Substitutions in a minibinder against ribosome-binding factor A

The binder covers a mostly helical surface of ribosome-binding factor A from candidate division TM6 bacterium RIFCSPHIGHO2_12_FULL_32_22, together with an adjoining loop and stretch of strand. Hydrophobic side chains lie among polar and charged ones on this surface. The binder has 63 residues and meets the target with two helices.

Target sequence: MSFSRLSDIKRNQKESLIFRVISDLYLQASLEDKNLIGLIPTRASLSSDKSKCFIMFYDPDGLEAFKKKLEILKLYKPSIRAALAKKIKSRYVPDLAFKFDEQFEKEQKIHEILDKVKKEDKF

Starting binder sequence: QKIEILRELSRFFFKEYIKEQSKVQEEFRKSGPNSKLLKKYIKLYNKFMKRFIKVQELINELQ

Structure prediction before any mutation:
Amino acid sequence: MSFSRLSDIKRNQKESLIFRVISDLYLQASLEDKNLIGLIPTRASLSSDKSKCFIMFYDPDGLEAFKKKLEILKLYKPSIRAALAKKIKSRYVPDLAFKFDEQFEKEQKIHEILDKVKKEDKF
Amino acid sequence: QKIEILRELSRFFFKEYIKEQSKVQEEFRKSGPNSKLLKKYIKLYNKFMKRFIKVQELINELQ
């Protein structure tokens, strides 16, 4: 395993921790504000210098529905970042950006197609 | 192949994580914060989320 691979594993572990914490914080916010219900956190991605973290969401009702909930979610962003800071015990807490997970949506459609093909006798 | 099996497992845990998230939200609205059933759904939500995360880490290590 190369040094580059070890660095990737370490980055992925940090992204996983952030994702876990943010998913819990989103759930809590959605209990307090039902206008946030319908979002599904899918992953967290750190920028190369780790100064910014993109939190990806899927919305089964599509991009326009996500955009409406995003305006509400932005109001919670300072509270979410502050709570994240307490939980990850790091001197450097990334800025958060909330994004729609277009790749996840595409993958869902692909798996539906593959499931239909699997039911056929021959590929 | 090992990585495709992990991807299928990831999709399963993710679907369960979504389902439990919805159950937590619905149960809280219906019954409030002190529901025994709410506590059960939160435990399941956390379990499936952690398993999803772990499988994703394994997939990334193989690539």

All structures and effects on binding are computed predictions, not measurements. Each variant is built on and compared with the best design so far, called the template.

Variant 1, with F28Y and M49L, shows improved predicted binding to the target. In binder helix 1, Tyr28 rests against target Leu31 as the phenylalanine does. In helix 2, Met49 lies against target Arg20, whereas Leu49 also reaches Phe19 and Ser23. The branched leucine may fit this part of the target helix better, although neither substitution is tested alone. Both are carried into the template.

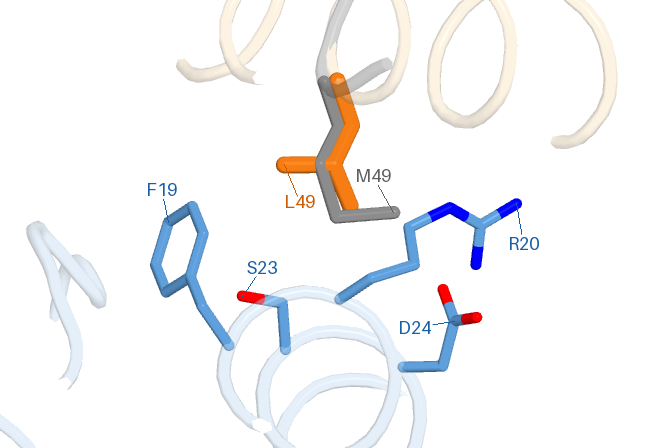
M49L, with the old side chain in gray, the new one in orange, and target Phe19, Arg20, Ser23 and Asp24 in blue. Only one of the repeated predictions is pictured each time, with dashes for its possible hydrogen bonds; some don't hold up in repeat predictions, and the text doesn't count them.

Variant 2, the L49G and I53E form of the binder, is predicted to grip the target less tightly. Glycine has no side chain to replace the contacts of Leu49. One turn along helix 2, Glu53 forms a salt bridge with target Arg20 but gives up the isoleucine's contacts with Ser16 and Phe19. Binder Tyr17 and Glu57 also lose their hydrogen bonds. The new charge pair apparently cannot make up for the lost nonpolar cover around target Phe19.

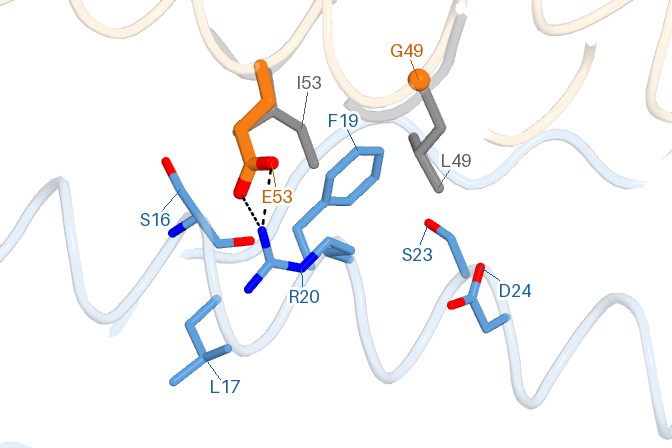
I53E and L49G beside target Ser16, Phe19, Arg20 and Ser23.

In variant 3, the expected effect of Y45K and E61W is much weaker binding. In the template, binder Tyr45 lies on target Leu27 and hydrogen-bonds to the Ser23 backbone, while binder Glu61 makes a backbone hydrogen bond to target Arg5. The variant docks differently, with Lys45 against target Phe104 and Trp61 without a lasting partner. Either helix 2 substitution could be responsible.

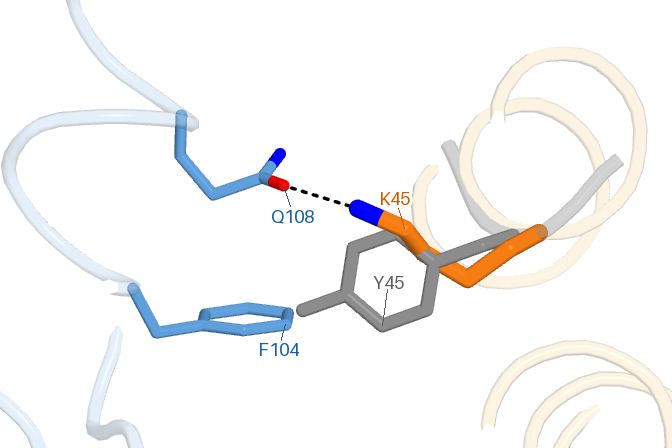
Y45K near target Phe104 and Gln108, with the old binder laid onto the new pose.

Variant 4, with Q21V and F52G, shows greatly reduced binding in the prediction. Binder Gln21 normally sits against target Tyr26 and hydrogen-bonds to the Leu39 backbone, and binder Phe52 covers target Phe19. The binder now takes another orientation, in which Val21 meets Phe19 and Gly52 has no stable contact. Shortening a side chain on each helix may leave too little to hold the original arrangement.

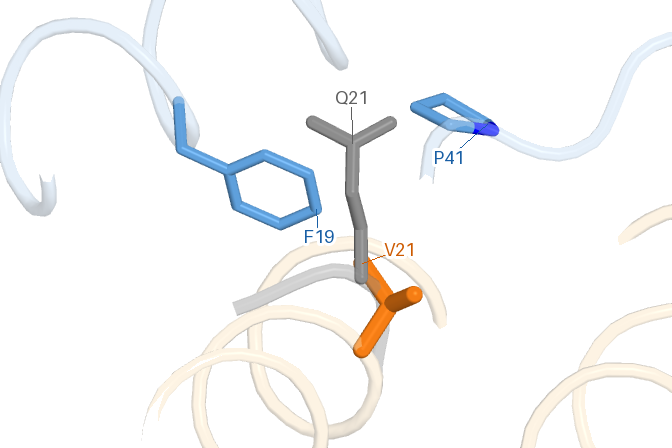
Q21V near target Phe19 and Pro41, with the old binder laid onto the new pose.

Variant 5, the V24I and Y45M form, is modelled as holding the target far less tightly. In the template, binder Val24 touches target Leu27 and Leu31, and binder Tyr45 shares Leu27. The variant cannot be placed reliably on the target, so there are no new contacts to interpret. Both replacements are hydrophobic, which suggests that this patch also depends on side-chain shape.

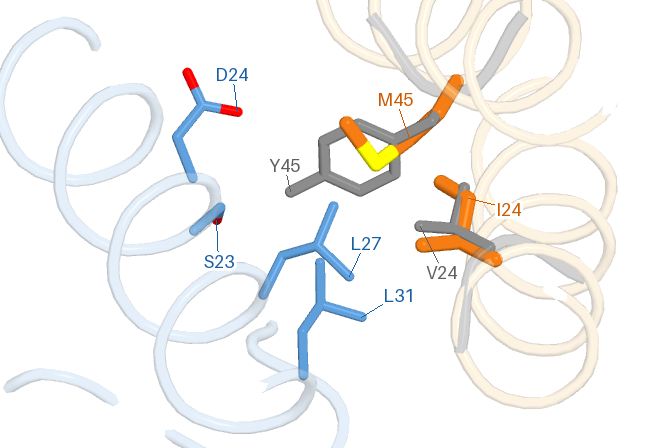
Y45M and V24I near target Ser23, Leu27 and Leu31, with the variant laid onto the earlier design's pose.

In variant 6, E57D and E61D leave predicted binding neither stronger nor weaker. Both shorten an acidic side chain late in helix 2. Asp57 retains the hydrogen bond to target Ser16, though it no longer packs against it, and Asp61 retains the backbone hydrogen bond to target Arg5. The extra length of glutamate seems unnecessary. The template stays as it is.

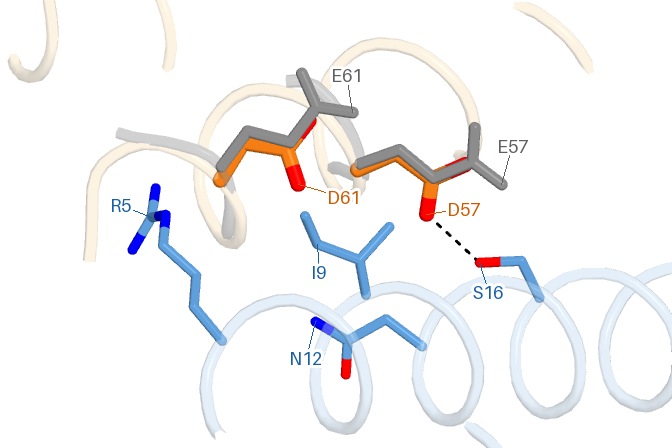
E57D and E61D with target Arg5, Ile9, Asn12 and Ser16.

Variant 7, with F14D and Y17K, shows sharply reduced computed binding. In helix 1, Phe14 nestles among target Ile40, Thr42 and Phe104, and Tyr17 hydrogen-bonds to the backbone of target Pro41. Asp14 only grazes Phe104, and Lys17 scarcely reaches Pro41. The binder shifts, and its Gln21 comes off target Tyr26. Charged groups are costly to bury and probably suit this largely nonpolar patch poorly.

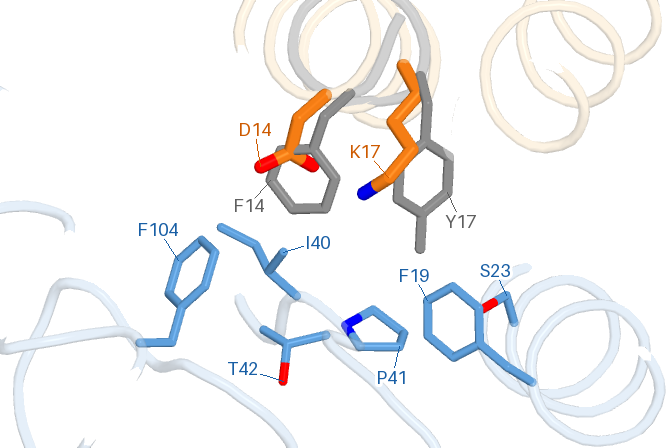
F14D and Y17K with target Ile40, Pro41, Thr42 and Phe104.

Variant 8, the Q21M and N60Q form, is expected to grip about as tightly as the template. Met21 stays on target Tyr26 and trades the hydrogen bond to Leu39 for contact with Pro41. Gln60 hydrogen-bonds to target Asn12, which the shorter Asn60 hardly reaches. Elsewhere, gains at binder Tyr17, Gln25 and Tyr45 may offset lost packing at Leu49 and Ile53. Neither substitution is kept.

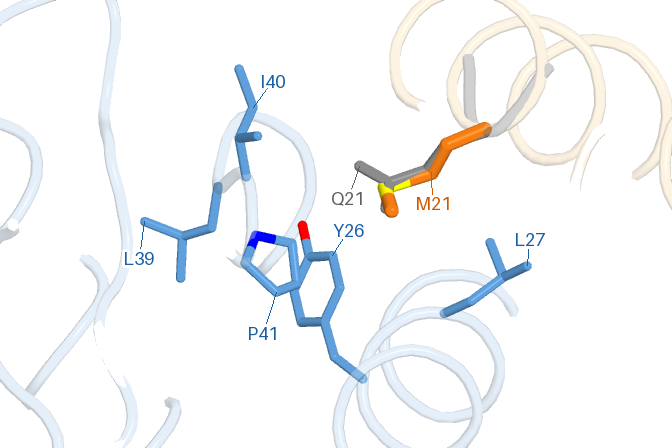
Q21M with target Tyr26, Leu39 and Pro41.

In variant 9, the predicted effect of I18A and N60F is that binding gets stronger. Ala18 in helix 1 still touches target Ile40 despite its smaller size. Phe60 replaces a marginal contact with packing along target Asp8, Ile9 and Asn12, plus a backbone hydrogen bond to Arg5. Binder Phe14 also gains target Tyr58, and binder Arg29 meets target Lys34. The ring plausibly extends the interface at the end of helix 2, though the alanine may also help helix 1 settle. Both substitutions join the template.

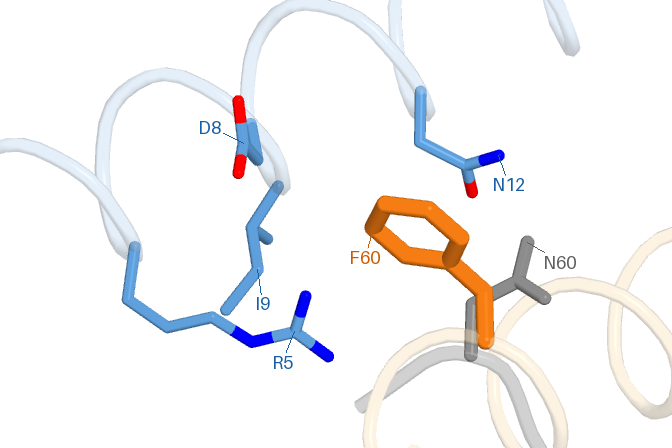
N60F with target Arg5, Asp8, Ile9 and Asn12.

Variant 10, with Y28F and E61D, shows essentially unchanged predicted binding. Phe28 lies on target Leu31 just as the tyrosine does, and Asp61 preserves the backbone hydrogen bond to target Arg5. The hydroxyl of binder Tyr28 thus seems dispensable, which points to M49L as the likelier source of the gain in variant 1. The template is retained.

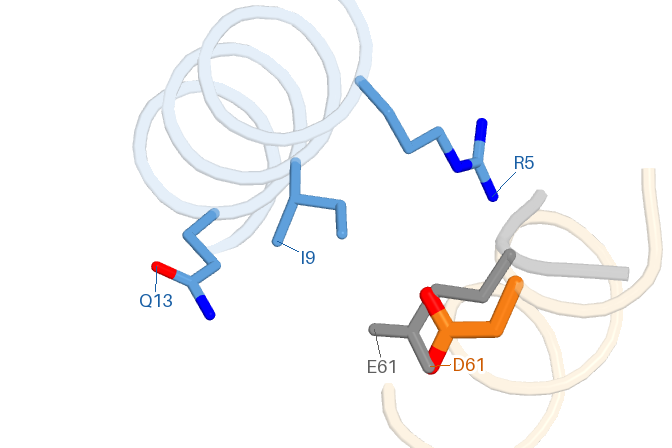
E61D with target Arg5, Ile9 and Gln13.

Variant 11, the Y17W and V24I form, is computed to hold the target about equally well and is not adopted. Trp17 loses the tyrosine's hydrogen bond to target Pro41 but spreads over Phe19, Ser23, Ile40 and Pro41. Ile24 keeps the valine's contacts with target Leu27 and Leu31. Lost packing at binder Phe14, Arg29 and Leu49 may cancel any benefit from the larger ring. Since V24I is tolerated here, Y45M becomes the stronger suspect in variant 5.

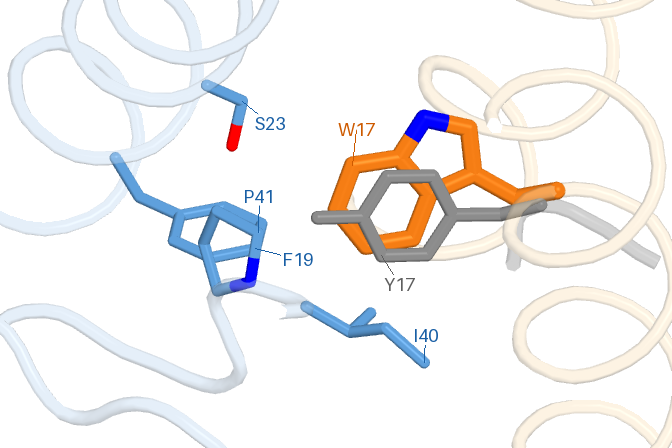
Y17W with target Phe19, Ser23, Ile40 and Pro41.

In variant 12, Q21W and F52I are expected to make binding much weaker. Trp21 lies across target Tyr26, Leu27 and Pro41 without the glutamine's hydrogen bond to Leu39, and Ile52 fails to maintain the contact with target Phe19. Binder Phe14 and Ala18 also lose target Tyr58 and Ile40, respectively. The bulky tryptophan may disturb the seating of helix 1 while helix 2 loses an aromatic contact.

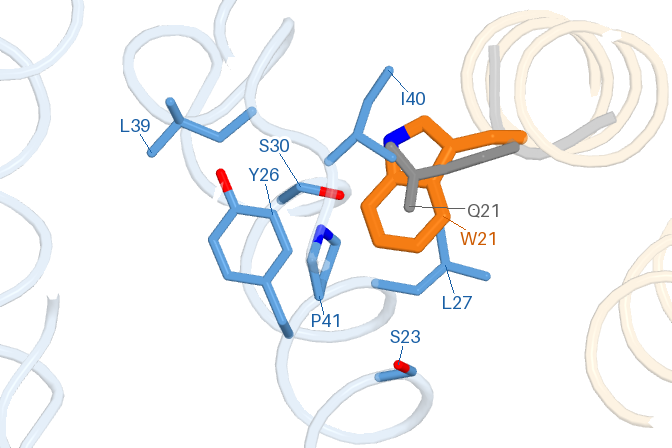
Q21W with target Tyr26, Leu27, Leu39 and Pro41.

Variant 13, with N46Q and E57D, shows about the same modelled binding. In helix 2, Asn46 only brushes target Arg20, whereas the longer Gln46 hydrogen-bonds to Arg20 and Asp24. Asp57 bonds to target Asn12 as well as Ser16, and binder Arg29 leaves target Lys34. The added hydrogen bonds may bring little because they compete with water. Neither substitution goes forward.

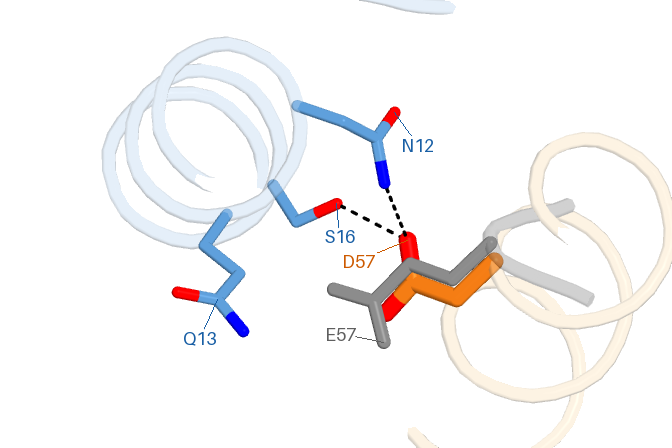
E57D with target Asn12, Gln13 and Ser16.

Variant 14, the Q21W and E57D form, has a weaker predicted grip on the target. Trp21 this time keeps the hydrogen bond to the target Leu39 backbone and touches Ser23, Tyr26, Leu27, Ile40 and Pro41, while Asp57 bonds to target Asn12 and Ser16. Yet binder Phe14 and Ala18 again lose target Tyr58 and Ile40. E57D is tolerated in variants 6 and 13, so the tryptophan is the probable cause despite its broad contact. The larger drop in variant 12 suggests that F52I has a cost of its own.

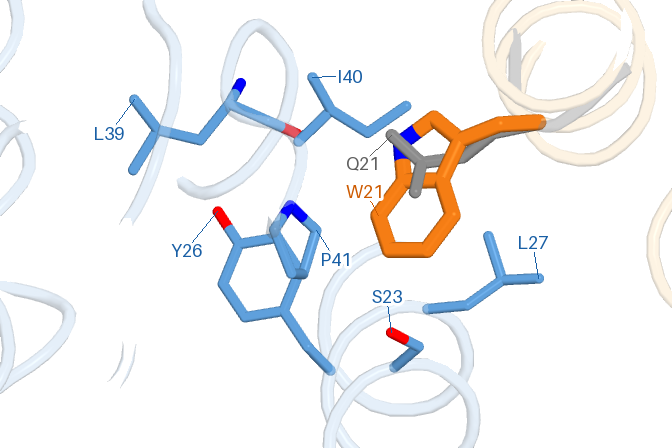
Q21W with target Ser23, Tyr26, Leu27, Leu39, Ile40 and Pro41.

In variant 15, Y17M and L62Q make computed binding neither stronger nor weaker. Met17 stays against target Ile40 without the hydrogen bond to Pro41, and Gln62 gives up only the leucine's glancing contact with target Arg5. Together with variant 11, this suggests that binder position 17 can do without its hydroxyl if nonpolar packing remains. The template is unchanged.

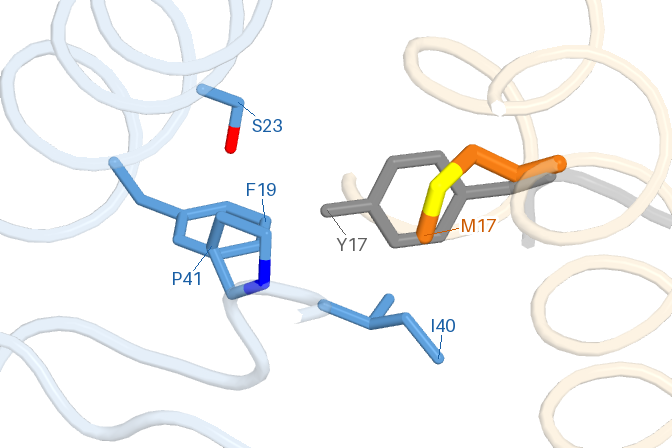
Y17M with target Phe19, Ser23, Ile40 and Pro41.

Variant 16, with R29Q and E61L, shows no clear change in predicted binding. Gln29 in helix 1 remains against target Lys34 and removes the close approach of two positive charges. Leu61 keeps the backbone hydrogen bond to target Arg5 and adds contact with Ile9. Both changes look favorable, so the contacts do not explain the lack of gain. Neither is kept.

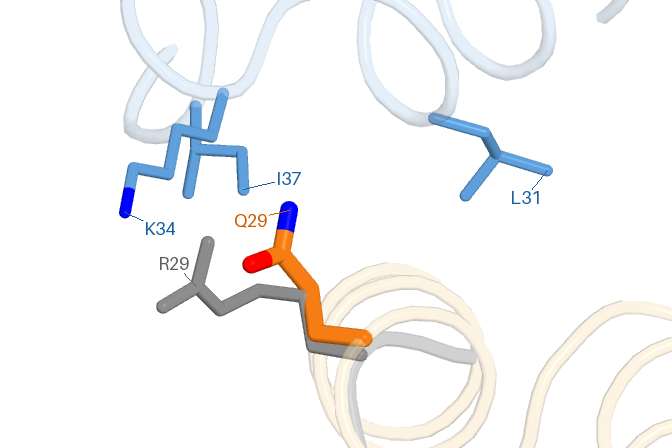
R29Q with target Leu31, Lys34 and Ile37.

Variant 17, the R29D and N46D form, is predicted to grip about as firmly as the template and does not replace it. Asp29 turns the like-charge pairing with target Lys34 into a salt bridge, but Asp46 brings a negative charge near target Asp24, where the asparagine is neutral. The effects may cancel, or both charges may matter little, as variant 16 suggests for position 29.

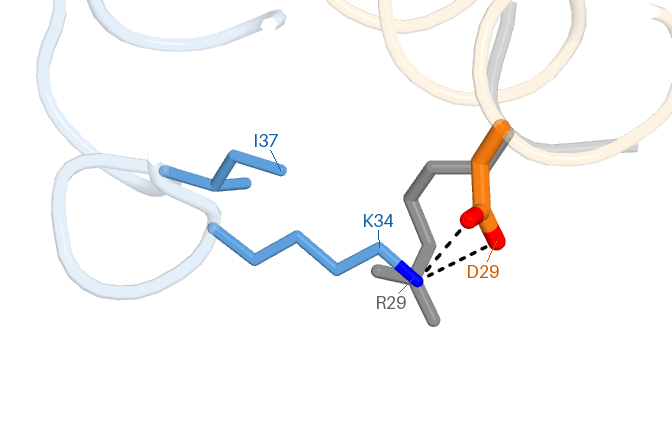
R29D with target Lys34 and Ile37.

In variant 18, the expected effect of K50D and F52Y is that binding stays about level. Asp50 forms a salt bridge with target Arg20, which the lysine only skims. Tyr52 keeps a ring on target Phe19 and adds a hydrogen bond to the Thr42 backbone, while binder Leu49 loses target Ser23. Retaining the ring appears to matter more than adding polar links. The template stands.

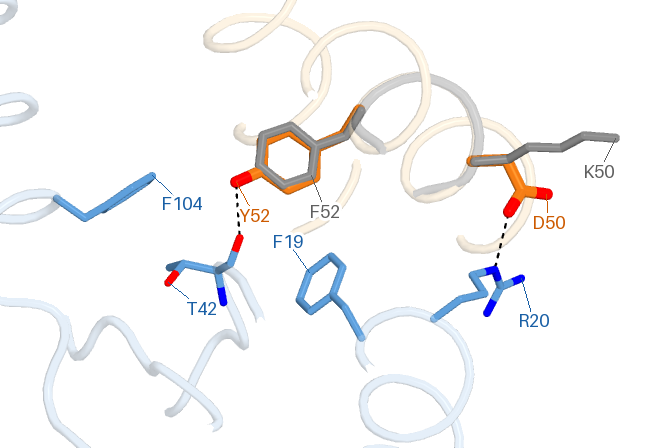
F52Y and K50D with target Phe19, Arg20, Thr42 and Phe104.

Variant 19, with R11H and Y45F, shows much the same predicted binding and is not carried forward. His11 in helix 1 stays against target His111 without the arginine's hydrogen bond. Phe45 stays on target Leu27 without the tyrosine's bond to the Ser23 backbone. Set beside the lysine and methionine variants, this suggests that the aromatic ring is the useful part of binder Tyr45.

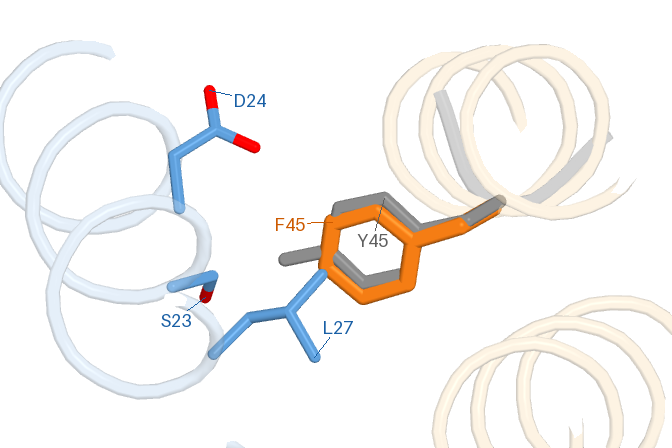
Y45F with target Ser23, Asp24 and Leu27.

The best design overall is variant 9, which differs from the start by I18A, F28Y, M49L and N60F. It is predicted to bind far better than the starting binder, and its interface is modelled with confidence.

Final binder sequence: QKIEILRELSRFFFKEYAKEQSKVQEEYRKSGPNSKLLKKYIKLYNKFLKRFIKVQELIFELQ

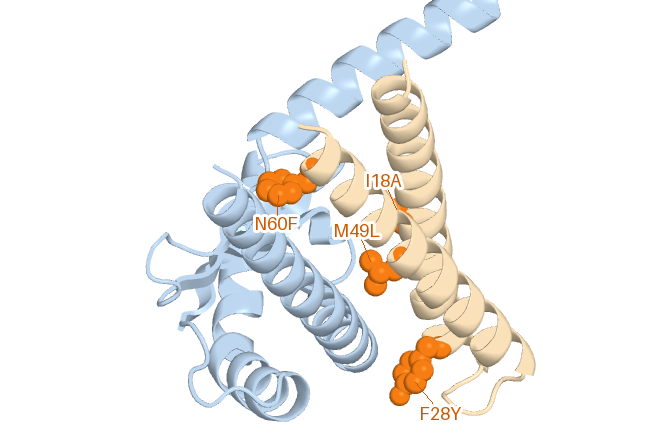
The whole final complex, with the target in pale blue, the binder in pale orange and the side chains that differ from the start as orange spheres.

For this target, the predictions favor well-fitted nonpolar contact along both binder helices, though the role of each position is inferred from paired substitutions. On helix 1 they favor Phe14 against target Ile40, Thr42, Tyr58 and Phe104, with tyrosine, tryptophan or methionine at position 17, and alanine is enough at 18. Glutamine or methionine at 21 suits target Tyr26, while valine or isoleucine at 24 and an aromatic ring at 28 cover the patch formed by target Leu27 and Leu31. On helix 2 they favor aromatic rings at 45 and 52, facing target Leu27 and Phe19, with Leu49 and Ile53 over target Phe19 and Arg20. Either acidic residue at 57 can bond to target Ser16, and Phe60 extends the interface to target Asp8, Ile9 and Asn12.

The predictions argue against charged residues in place of the rings at binder positions 14, 17 and 45, against methionine at 45 or isoleucine at 52, and against glycine at 49 or 52, glutamate at 53, and valine or tryptophan at 21. Extra salt bridges and side-chain hydrogen bonds bring no clear predicted gain, so they should not come at the expense of the nonpolar packing.